# Mutating a nanobody against a cyanobacterial ferredoxin

A leucine in a loop sits at the heart of this site on a 2Fe-2S ferredoxin from Cyanophyceae, a small electron carrier. Around it lie helical residues and proline-rich stretches of loop. All structures and binding effects described here were computed, and however plausible they look, none was measured.

Target: MVESMAPSTAPSIAQTTYKCVSICQYQSCQRNGSAEVLAMFQQLRLPEFTVSGCGCLGQCSSGPTVKVNPDDVWYCRVKPTDVPEIIEQHLQEGKPVDRLLHPRIHPRFY

Starting nanobody: EVQLQASGGGFVQPGGSLRLSCAASGAISSMSSPGWFRQAPGKEREFVSAIYIKYPQLHYYADSVKGRFTISRDNSKNTVYLQMNSLRAEDTATYYCAWGDLFLGYPAEDYWGQGTQVTVSS

Co-folded model of the target and the binder:
């Protein structure tokens, strides 16, 4: 019989803005590996975010599509190997990962 | 089966440093998130820090220790460390190592090591 962690020992997240990650699981995003992207986020949970699969986000031609709220940041062509960088740089430190930004939604202005 | 050995506790003056170690042996999942809890007398056990063993850049600290404690792991991914700097009297506790999925909150397969005592007193 293995004792679980006591409820009072759960990590606190009060000081950090909580982020919600949505990962498109619609047909073409799944063909491009969005199930594996979702699984990677689910395996690497941290108190700063929650993650869920969702229906079409309207960007499946650029899938796998990942949207981060409340930041309103959209990533495209996300691979499972990108997930640790998104978590550390964006979700923990607040700096979107520029190379993954959806180019039509987040155009670069020089 | 995973066996844990925690060490590195001791007596130290305020402002001092200690390094705790937790060595694990047996069947260890590469996606584990081991870490540390502490319990002071008469208080509930509280989370201190945890780290993803495969992705050590992914870690988390309780607010009370952030900036003073650093969690890390060795190259063989069998040992986690807690470097405790700028120690204060309120850090006095028994420190427990656990090896499991600590960021899930209720992992049934989590393992607790033996506690190691840290005492900070002038």
């Amino acid at each position: 019989m293995v004792e679980s962690m006591a409820p009072s020992t759960a990590p606190s997240i009060a000081q950090t803005t909580y982020k919600c990650v949505s990962i498109c699981q619609y047909q073409s995003c799944q063909r491009n590996g969005s199930a594996e992207v979702l699984a990677m986020f689910q395996q690497l949970r941290l108190p700063e975010f929650t993650v869920s699969g969702c229906g079409c986000l309207g960007q499946c031609s650029s899938g796998p599509t990942v949207k981060v709220n409340p930041d309103d940041v959209w990533y495209c062509r996300v691979k499972p190997t990108d997930v640790p960088e998104i978590i550390e740089q964006h979700l923990q430190e607040g700096k979107p990962v520029d190379r993954l930004l959806h180019p039509r939604i987040h155009p670069r202005f020089y | 089966e995973v066996q844990l050995q925690a060490s590195g506790g001791g007596f130290v003056q305020p402002g001092g440093s200690l390094r705790l170690s937790c060595a694990a042996s047996g069947a260890i999942s590469s996606m584990s998130s081991p870490g540390w809890f502490r319990q002071a007398p008469g208080k509930e056990r509280e989370f201190v820090s945890a780290i993803y063993i495969k992705y050590p850049q992914l870690h988390y600290y309780a607010d009370s220790v952030k900036g003073r404690f650093t969690i890390s792991r060795d190259n063989s991914k069998n040992t986690v460390y807690l470097q405790m700097n700028s120690l204060r009297a309120e850090d006095t506790a028994t420190y427990y190592c656990a090896w499991g999925d600590l960021f899930l909150g209720y992992p049934a397969e989590d393992y607790w090591g033996q506690g190691t005592q840290v005492t900070v007193s002038s």

Numbering runs sequentially along each chain rather than following an antibody scheme. The nanobody initially gathered M31, Y52, Y55 and L58 around the target's L44. Each round mutated the nanobody, beginning from the best design so far.

## Round 1: Y55→W/Y106→E

Y55 in CDR2 lay against target L44 and P84, while Y106 in CDR3 grazed target S4 and M5. The double variant lost much of its predicted affinity. No reliable pose emerged. Tryptophan's bulk or the new charge could have been responsible.

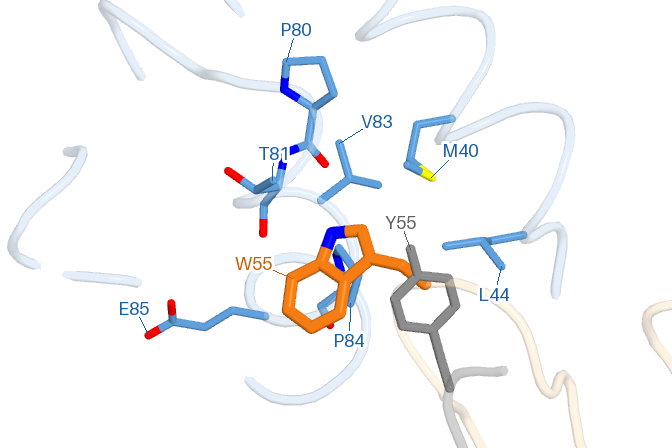
Y55→W overlaid on the earlier pose near target M40, L44 and P84, with the old side chain gray, the new one orange and target residues blue. Each close-up shows one of several predicted models, with close polar atoms joined by dashes; the text counts only contacts that most of the models share.

## Round 2: Y52→F/Y106→F

Y52 in CDR2 covered target L44, R45 and L46 and hydrogen-bonded to that arginine's backbone; Y106 was peripheral. Against the starting design, the pair likely lost on binding by a wide margin. The complex could not be placed with confidence. Losing Y52's hydrogen-bonding hydroxyl was a plausible cause, although both tyrosines changed together.

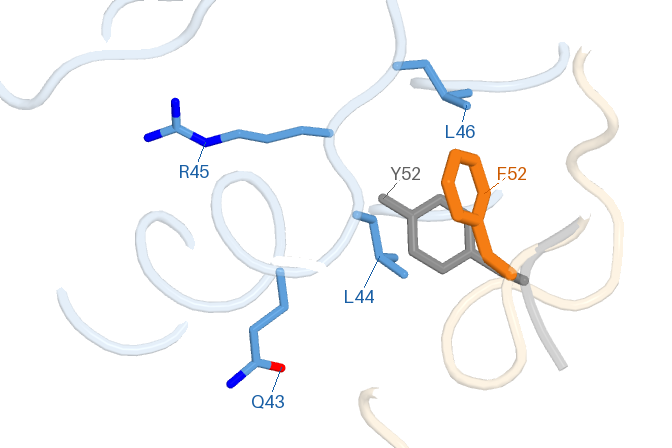
Y52→F overlaid on the earlier pose beside target L44, R45 and L46.

## Round 3: L58→P

L58 in CDR2 nestled among target L44, P84, I87 and E88. Here proline sharply lowered predicted binding. It left no dependable pose, probably because it lacks leucine's reach and constrains the loop backbone.

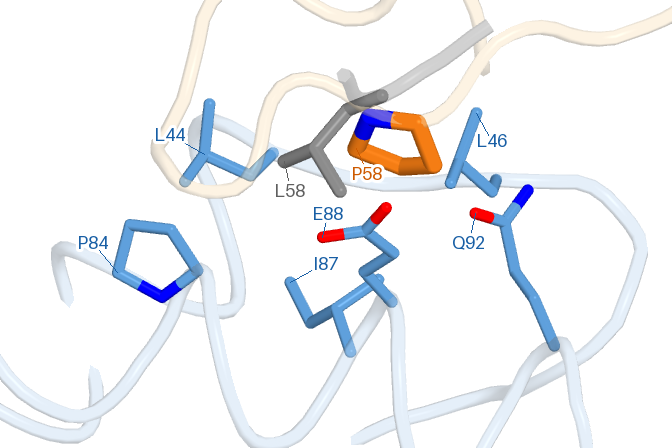
L58→P overlaid on the earlier pose among target L44, P84, I87 and E88.

## Round 4: L58→Y/D110→Y

L58 occupied that same largely hydrophobic patch, whereas D110 in CDR3 had no lasting target contact. With both mutations made, the nanobody was expected to grip far more loosely than the starting design. Its placement became uncertain. A rigid ring may fit poorly in leucine's space, though D110→Y could also have contributed.

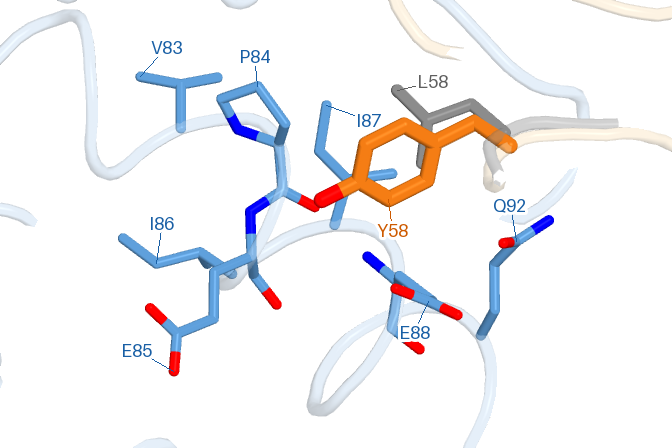
L58→Y overlaid on the earlier pose near target P84, I87 and E88.

## Round 5: M31→L

M31 in CDR1 touched target Q43 and L44. Versus the starting design, M31→L was predicted to bind better, and it was carried forward. L31 retained only Q43, but the pose shifted and the nanobody's L104 also reached Q43. The shorter, branched side chain may have let the nanobody settle more favorably.

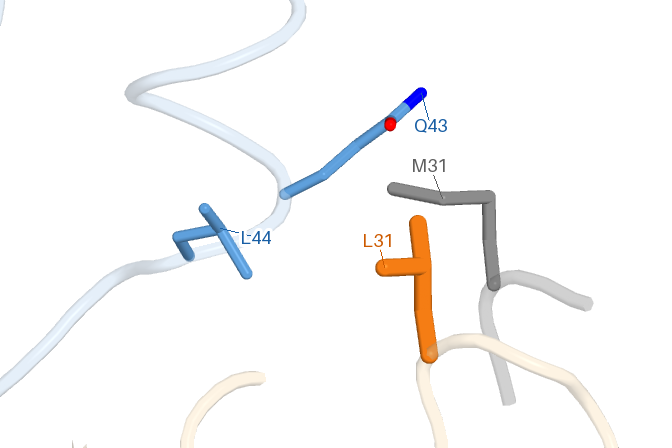
M31→L beside target Q43 and L44.

## Round 6: Y55→F

In the new pose, Y55 contacted target M40 as well as L44 and P84. The Y55→F variant lost predicted affinity. F55 kept L44 and P84 but left M40, and the pose moved, bringing nanobody F37 and W112 onto target P7. The hydroxyl apparently helped seat the ring, although no hydrogen bond was seen for it.

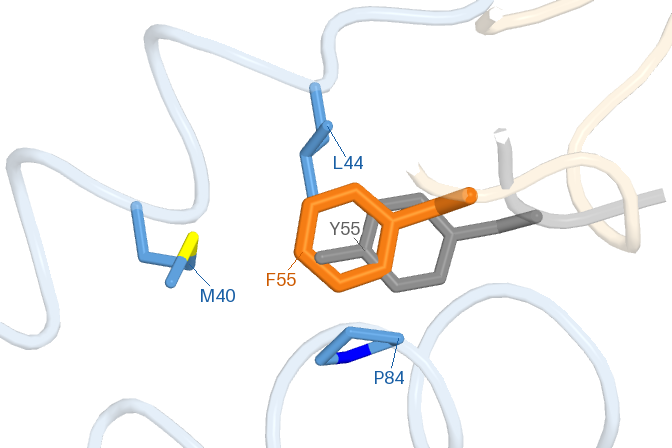
Y55→F beside target M40, L44 and P84.

## Round 7: Y106→Q/P107→T

Y106 now rested on target S8, and its CDR3 neighbor P107 had no stable contact. Against the best design so far, the pair likely won on binding, so both joined L31. Neither new residue held the target steadily. Instead, the nanobody's framework R45 and W112 gained target P7, while its L104 left Q43. A reshaped CDR3 may have given the framework better access, but neither mutation could be credited alone.

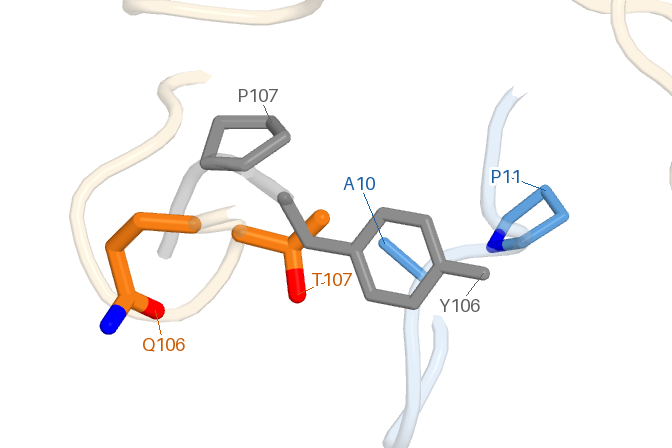
Y106→Q/P107→T near target A10 and P11, with the old nanobody overlaid on the new pose.

## Round 8: T107→M

T107 made no persistent contact with the target. Here methionine lowered predicted binding. M107 found no partner either, yet the pose shifted: nanobody R45 and W112 left target P7, and nanobody Y60 lost its hydrogen bond to target T16. The effect was probably indirect, through CDR3's shape.

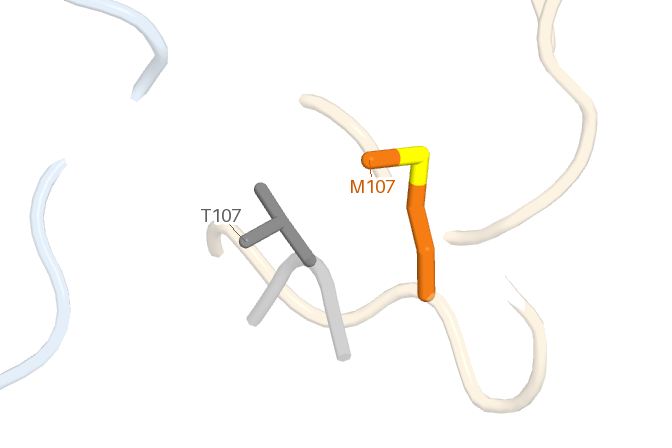
T107→M with the old nanobody overlaid on the new pose and no target residue close enough to draw.

## Round 9: Q57→N/L104→F

Q57 in CDR2 leaned on target E88, and L104 in CDR3 on target R45. Once both were mutated, the modelled grip was much looser than in the best design so far. N57 added a hydrogen bond to E88 and F104 added Q43, but the pose moved. Nanobody F37 lost target P11, and nanobody R45 lost P7 and P11, which perhaps outweighed the local gains.

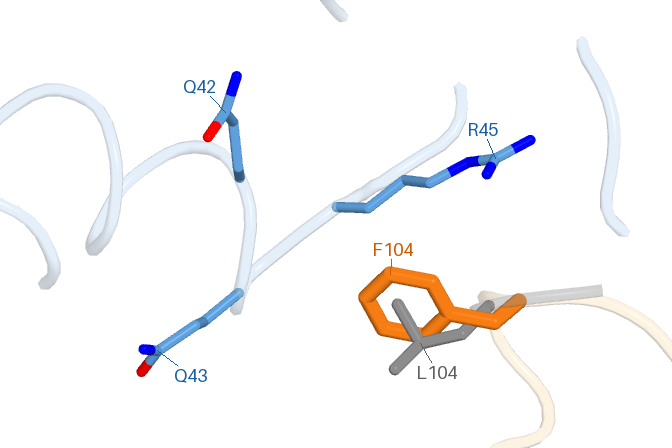
L104→F near target Q42, Q43 and R45, with the old nanobody overlaid on the new pose.

## Round 10: Y52→A

Y52 still spanned target L44 to L46 and bonded to the backbone of target R45. Versus the best design so far, Y52→A was predicted to bind far worse. No credible pose remained. Alanine removed both ring and hydroxyl, suggesting that this tyrosine anchored the nanobody to the loop.

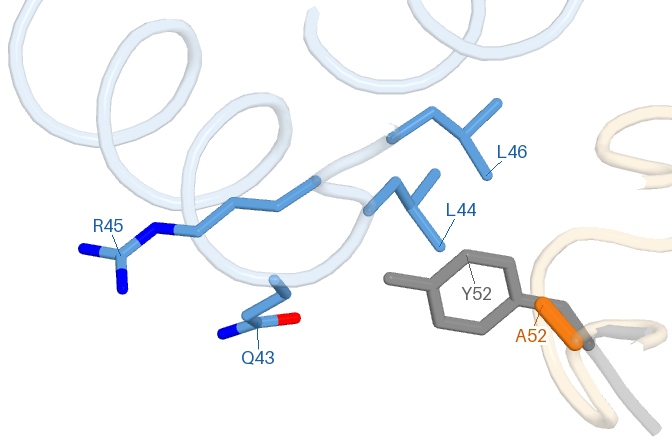
Y52→A overlaid on the earlier pose beside target L44, R45 and L46.

## Round 11: Y55→W/F103→Y

Y55 met target M40, L44 and P84, while F103 in CDR3 lay on target I13, L46 and P47. This variant suffered a large loss of predicted affinity. Its pose was unresolved. Either extra bulk at 55 or a hydroxyl in F103's nonpolar surroundings might have interfered.

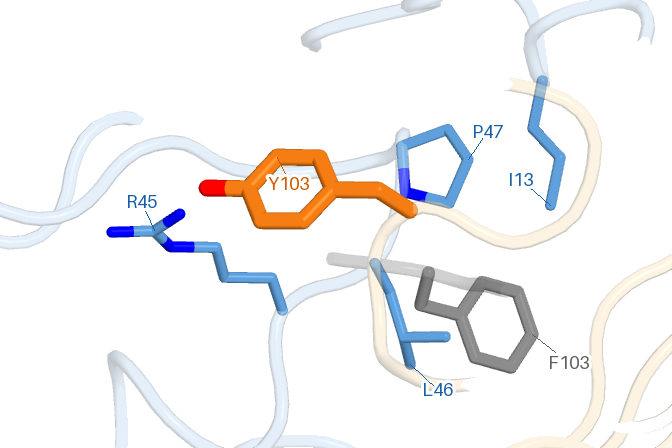
F103→Y overlaid on the earlier pose near target I13, L46 and P47.

## Round 12: Y55→W

Y55, against target M40, L44 and P84, was now changed alone. Against the best design so far, tryptophan likely lost heavily on binding. Again there was no trustworthy pose. The double ring was probably too large, and could by itself have accounted for rounds 1 and 11.

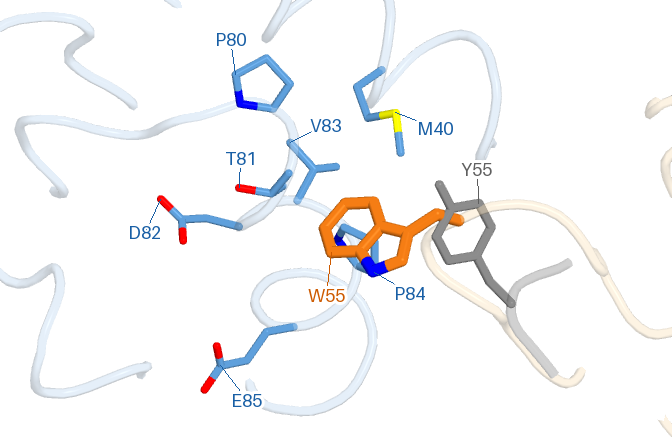
Y55→W overlaid on the earlier pose near target M40, V83 and P84.

## Round 13: Y55→H/F103→Y

Y55 and F103 flanked the target's central loop, touching L44 and L46 respectively. Here the two mutations greatly lowered computed binding. No convincing complex formed. Histidine is smaller and more polar than tyrosine and may have covered its patch poorly, but its effect was inseparable from that of F103→Y.

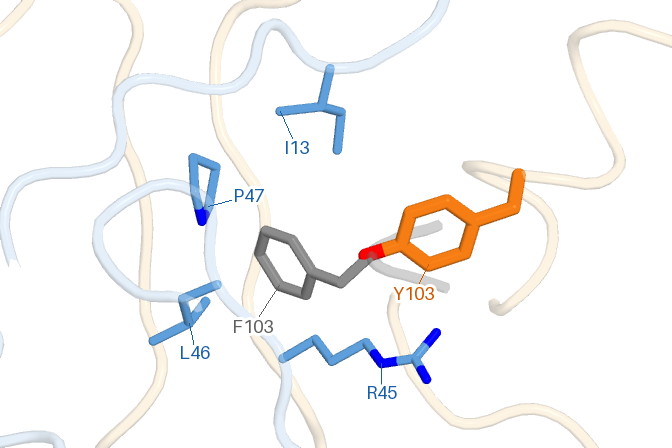
F103→Y overlaid on the earlier pose beside target I13, R45, L46 and P47.

## Round 14: F103→A

F103 bridged target I13, L46 and P47. With alanine there, the nanobody was expected to hold on far more loosely than the best design so far. A103 touched only target R45, and the shifted pose cost the framework its contacts with target P11 and the one between nanobody R45 and target P7. The ring seemed to steady the wider interface.

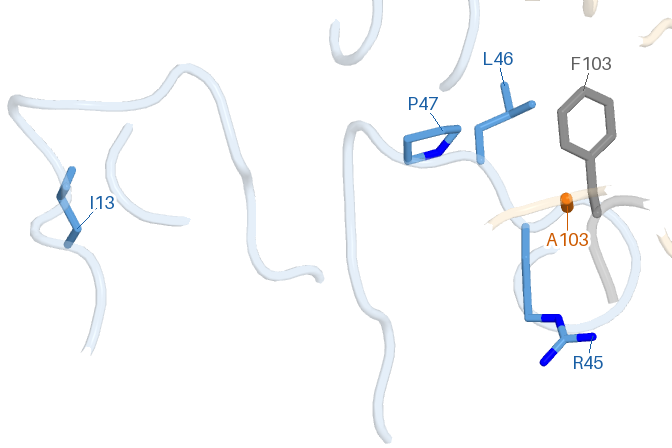
F103→A near target I13, R45, L46 and P47.

## Round 15: L104→I

L104 sat against target R45. Versus the best design so far, L104→I was predicted to bind about equally well, and it was not kept. I104 merely brushed target Q42 and Q43, suggesting that leucine's contact with the arginine contributed little.

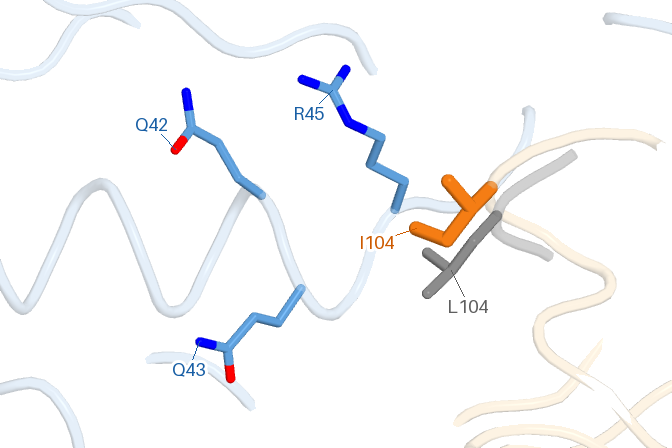
L104→I near target Q42, Q43 and R45.

## Round 16: L58→W/L102→Y

L58 filled the space between target L44, P84, I87 and E88, while L102 in CDR3 only skimmed target I13. The variant's predicted affinity fell steeply. It had no well-defined pose. Tryptophan plausibly overcrowded the patch, though L102→Y was not tested separately.

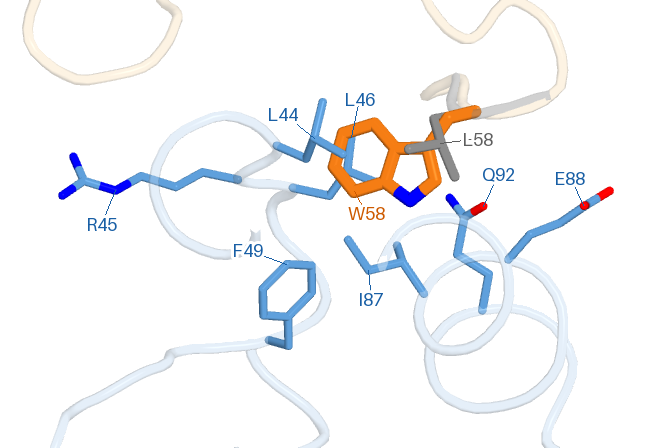
L58→W overlaid on the earlier pose among target L44, L46, I87 and E88.

## Round 17: Y55→L/L104→Y

Y55 covered target M40, L44 and P84, and L104 adjoined target R45. Against the best design so far, this pair likely lost badly on binding. The model offered no firm placement. Leucine may have lacked tyrosine's reach at 55, or a ring at 104 may have disturbed CDR3.

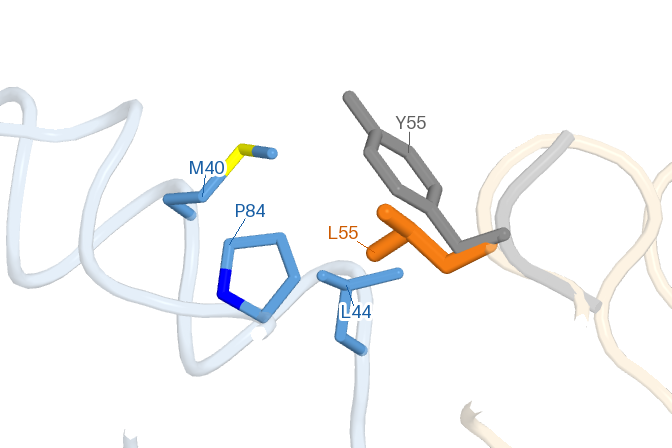
Y55→L overlaid on the earlier pose beside target M40, L44 and P84.

## Round 18: L58→I/F103→I

L58 reached target L44 and the helix bearing I87, while F103 contacted target I13, L46 and P47. Here two isoleucines drastically lowered predicted binding. The pose was left in doubt. Both side chains remained hydrophobic, so shape probably mattered at one or both positions.

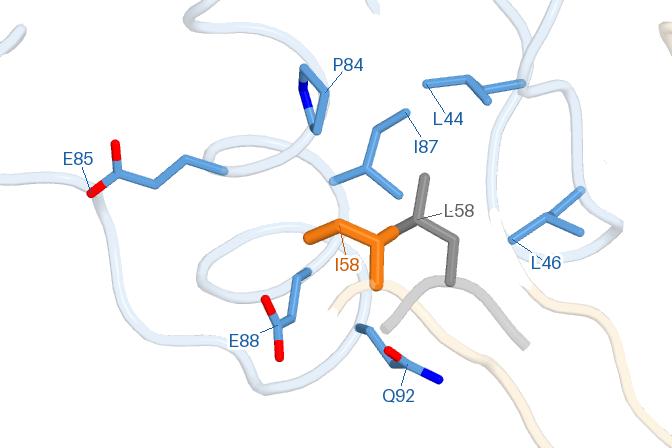
L58→I among target L44, P84, I87 and E88.

## Round 19: Q57→T/T107→Y

Q57 touched target E88, and T107 had no regular partner. With both mutated, the predicted grip was much looser than in the best design so far. T57 hydrogen-bonded to E88 and Y107 grazed target A10 and P11, but nanobody R45 lost target P7 and nanobody W112 lost target A10. As in round 8, a larger residue at 107 may have unsettled the framework contacts, although Q57→T could have shared the blame.

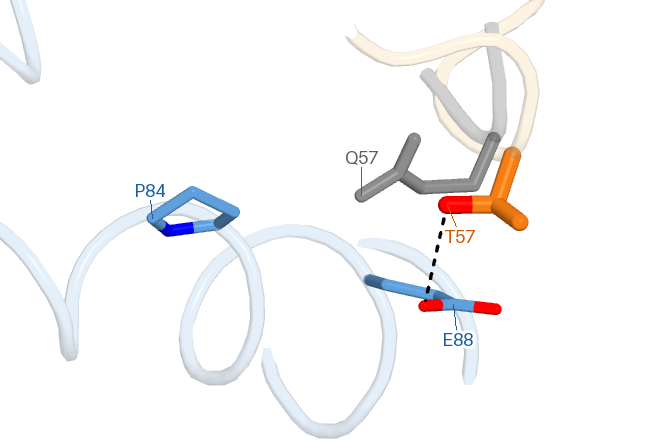
Q57→T near target P84 and E88.

## What the predictions favor

The best design overall came from round 7. It carried M31→L/Y106→Q/P107→T, had a confidently modelled interface and was predicted to bind better than the starting nanobody.

Its sequence: EVQLQASGGGFVQPGGSLRLSCAASGAISSLSSPGWFRQAPGKEREFVSAIYIKYPQLHYYADSVKGRFTISRDNSKNTVYLQMNSLRAEDTATYYCAWGDLFLGQTAEDYWGQGTQVTVSS

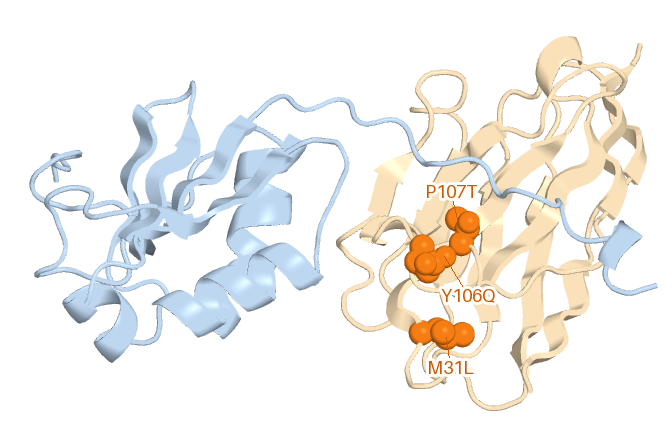
The whole final complex, with the target pale blue, the nanobody pale orange and side chains that differ from the start as orange spheres.

The predictions favored keeping the core that surrounds target L44 to P47. That meant tyrosine at nanobody position 52 for packing and a backbone hydrogen bond, tyrosine at 55 against target M40, L44 and P84, leucine at 58 against the target helix, and phenylalanine at 103 over target I13, L46 and P47. Nanobody H59 and Y60 added hydrogen bonds to target Q92 and T16, while framework F37, R45, F47 and W112 held the target's stretch from P7 to I13.

Predicted gains came from the margins: leucine at 31, and glutamine with threonine at 106 and 107, while 104 tolerated isoleucine. The models argued against resizing the core side chains, placing proline at 58, enlarging 107, or accepting a new hydrogen bond to target E88 at the cost of the framework's packing on the target's prolines.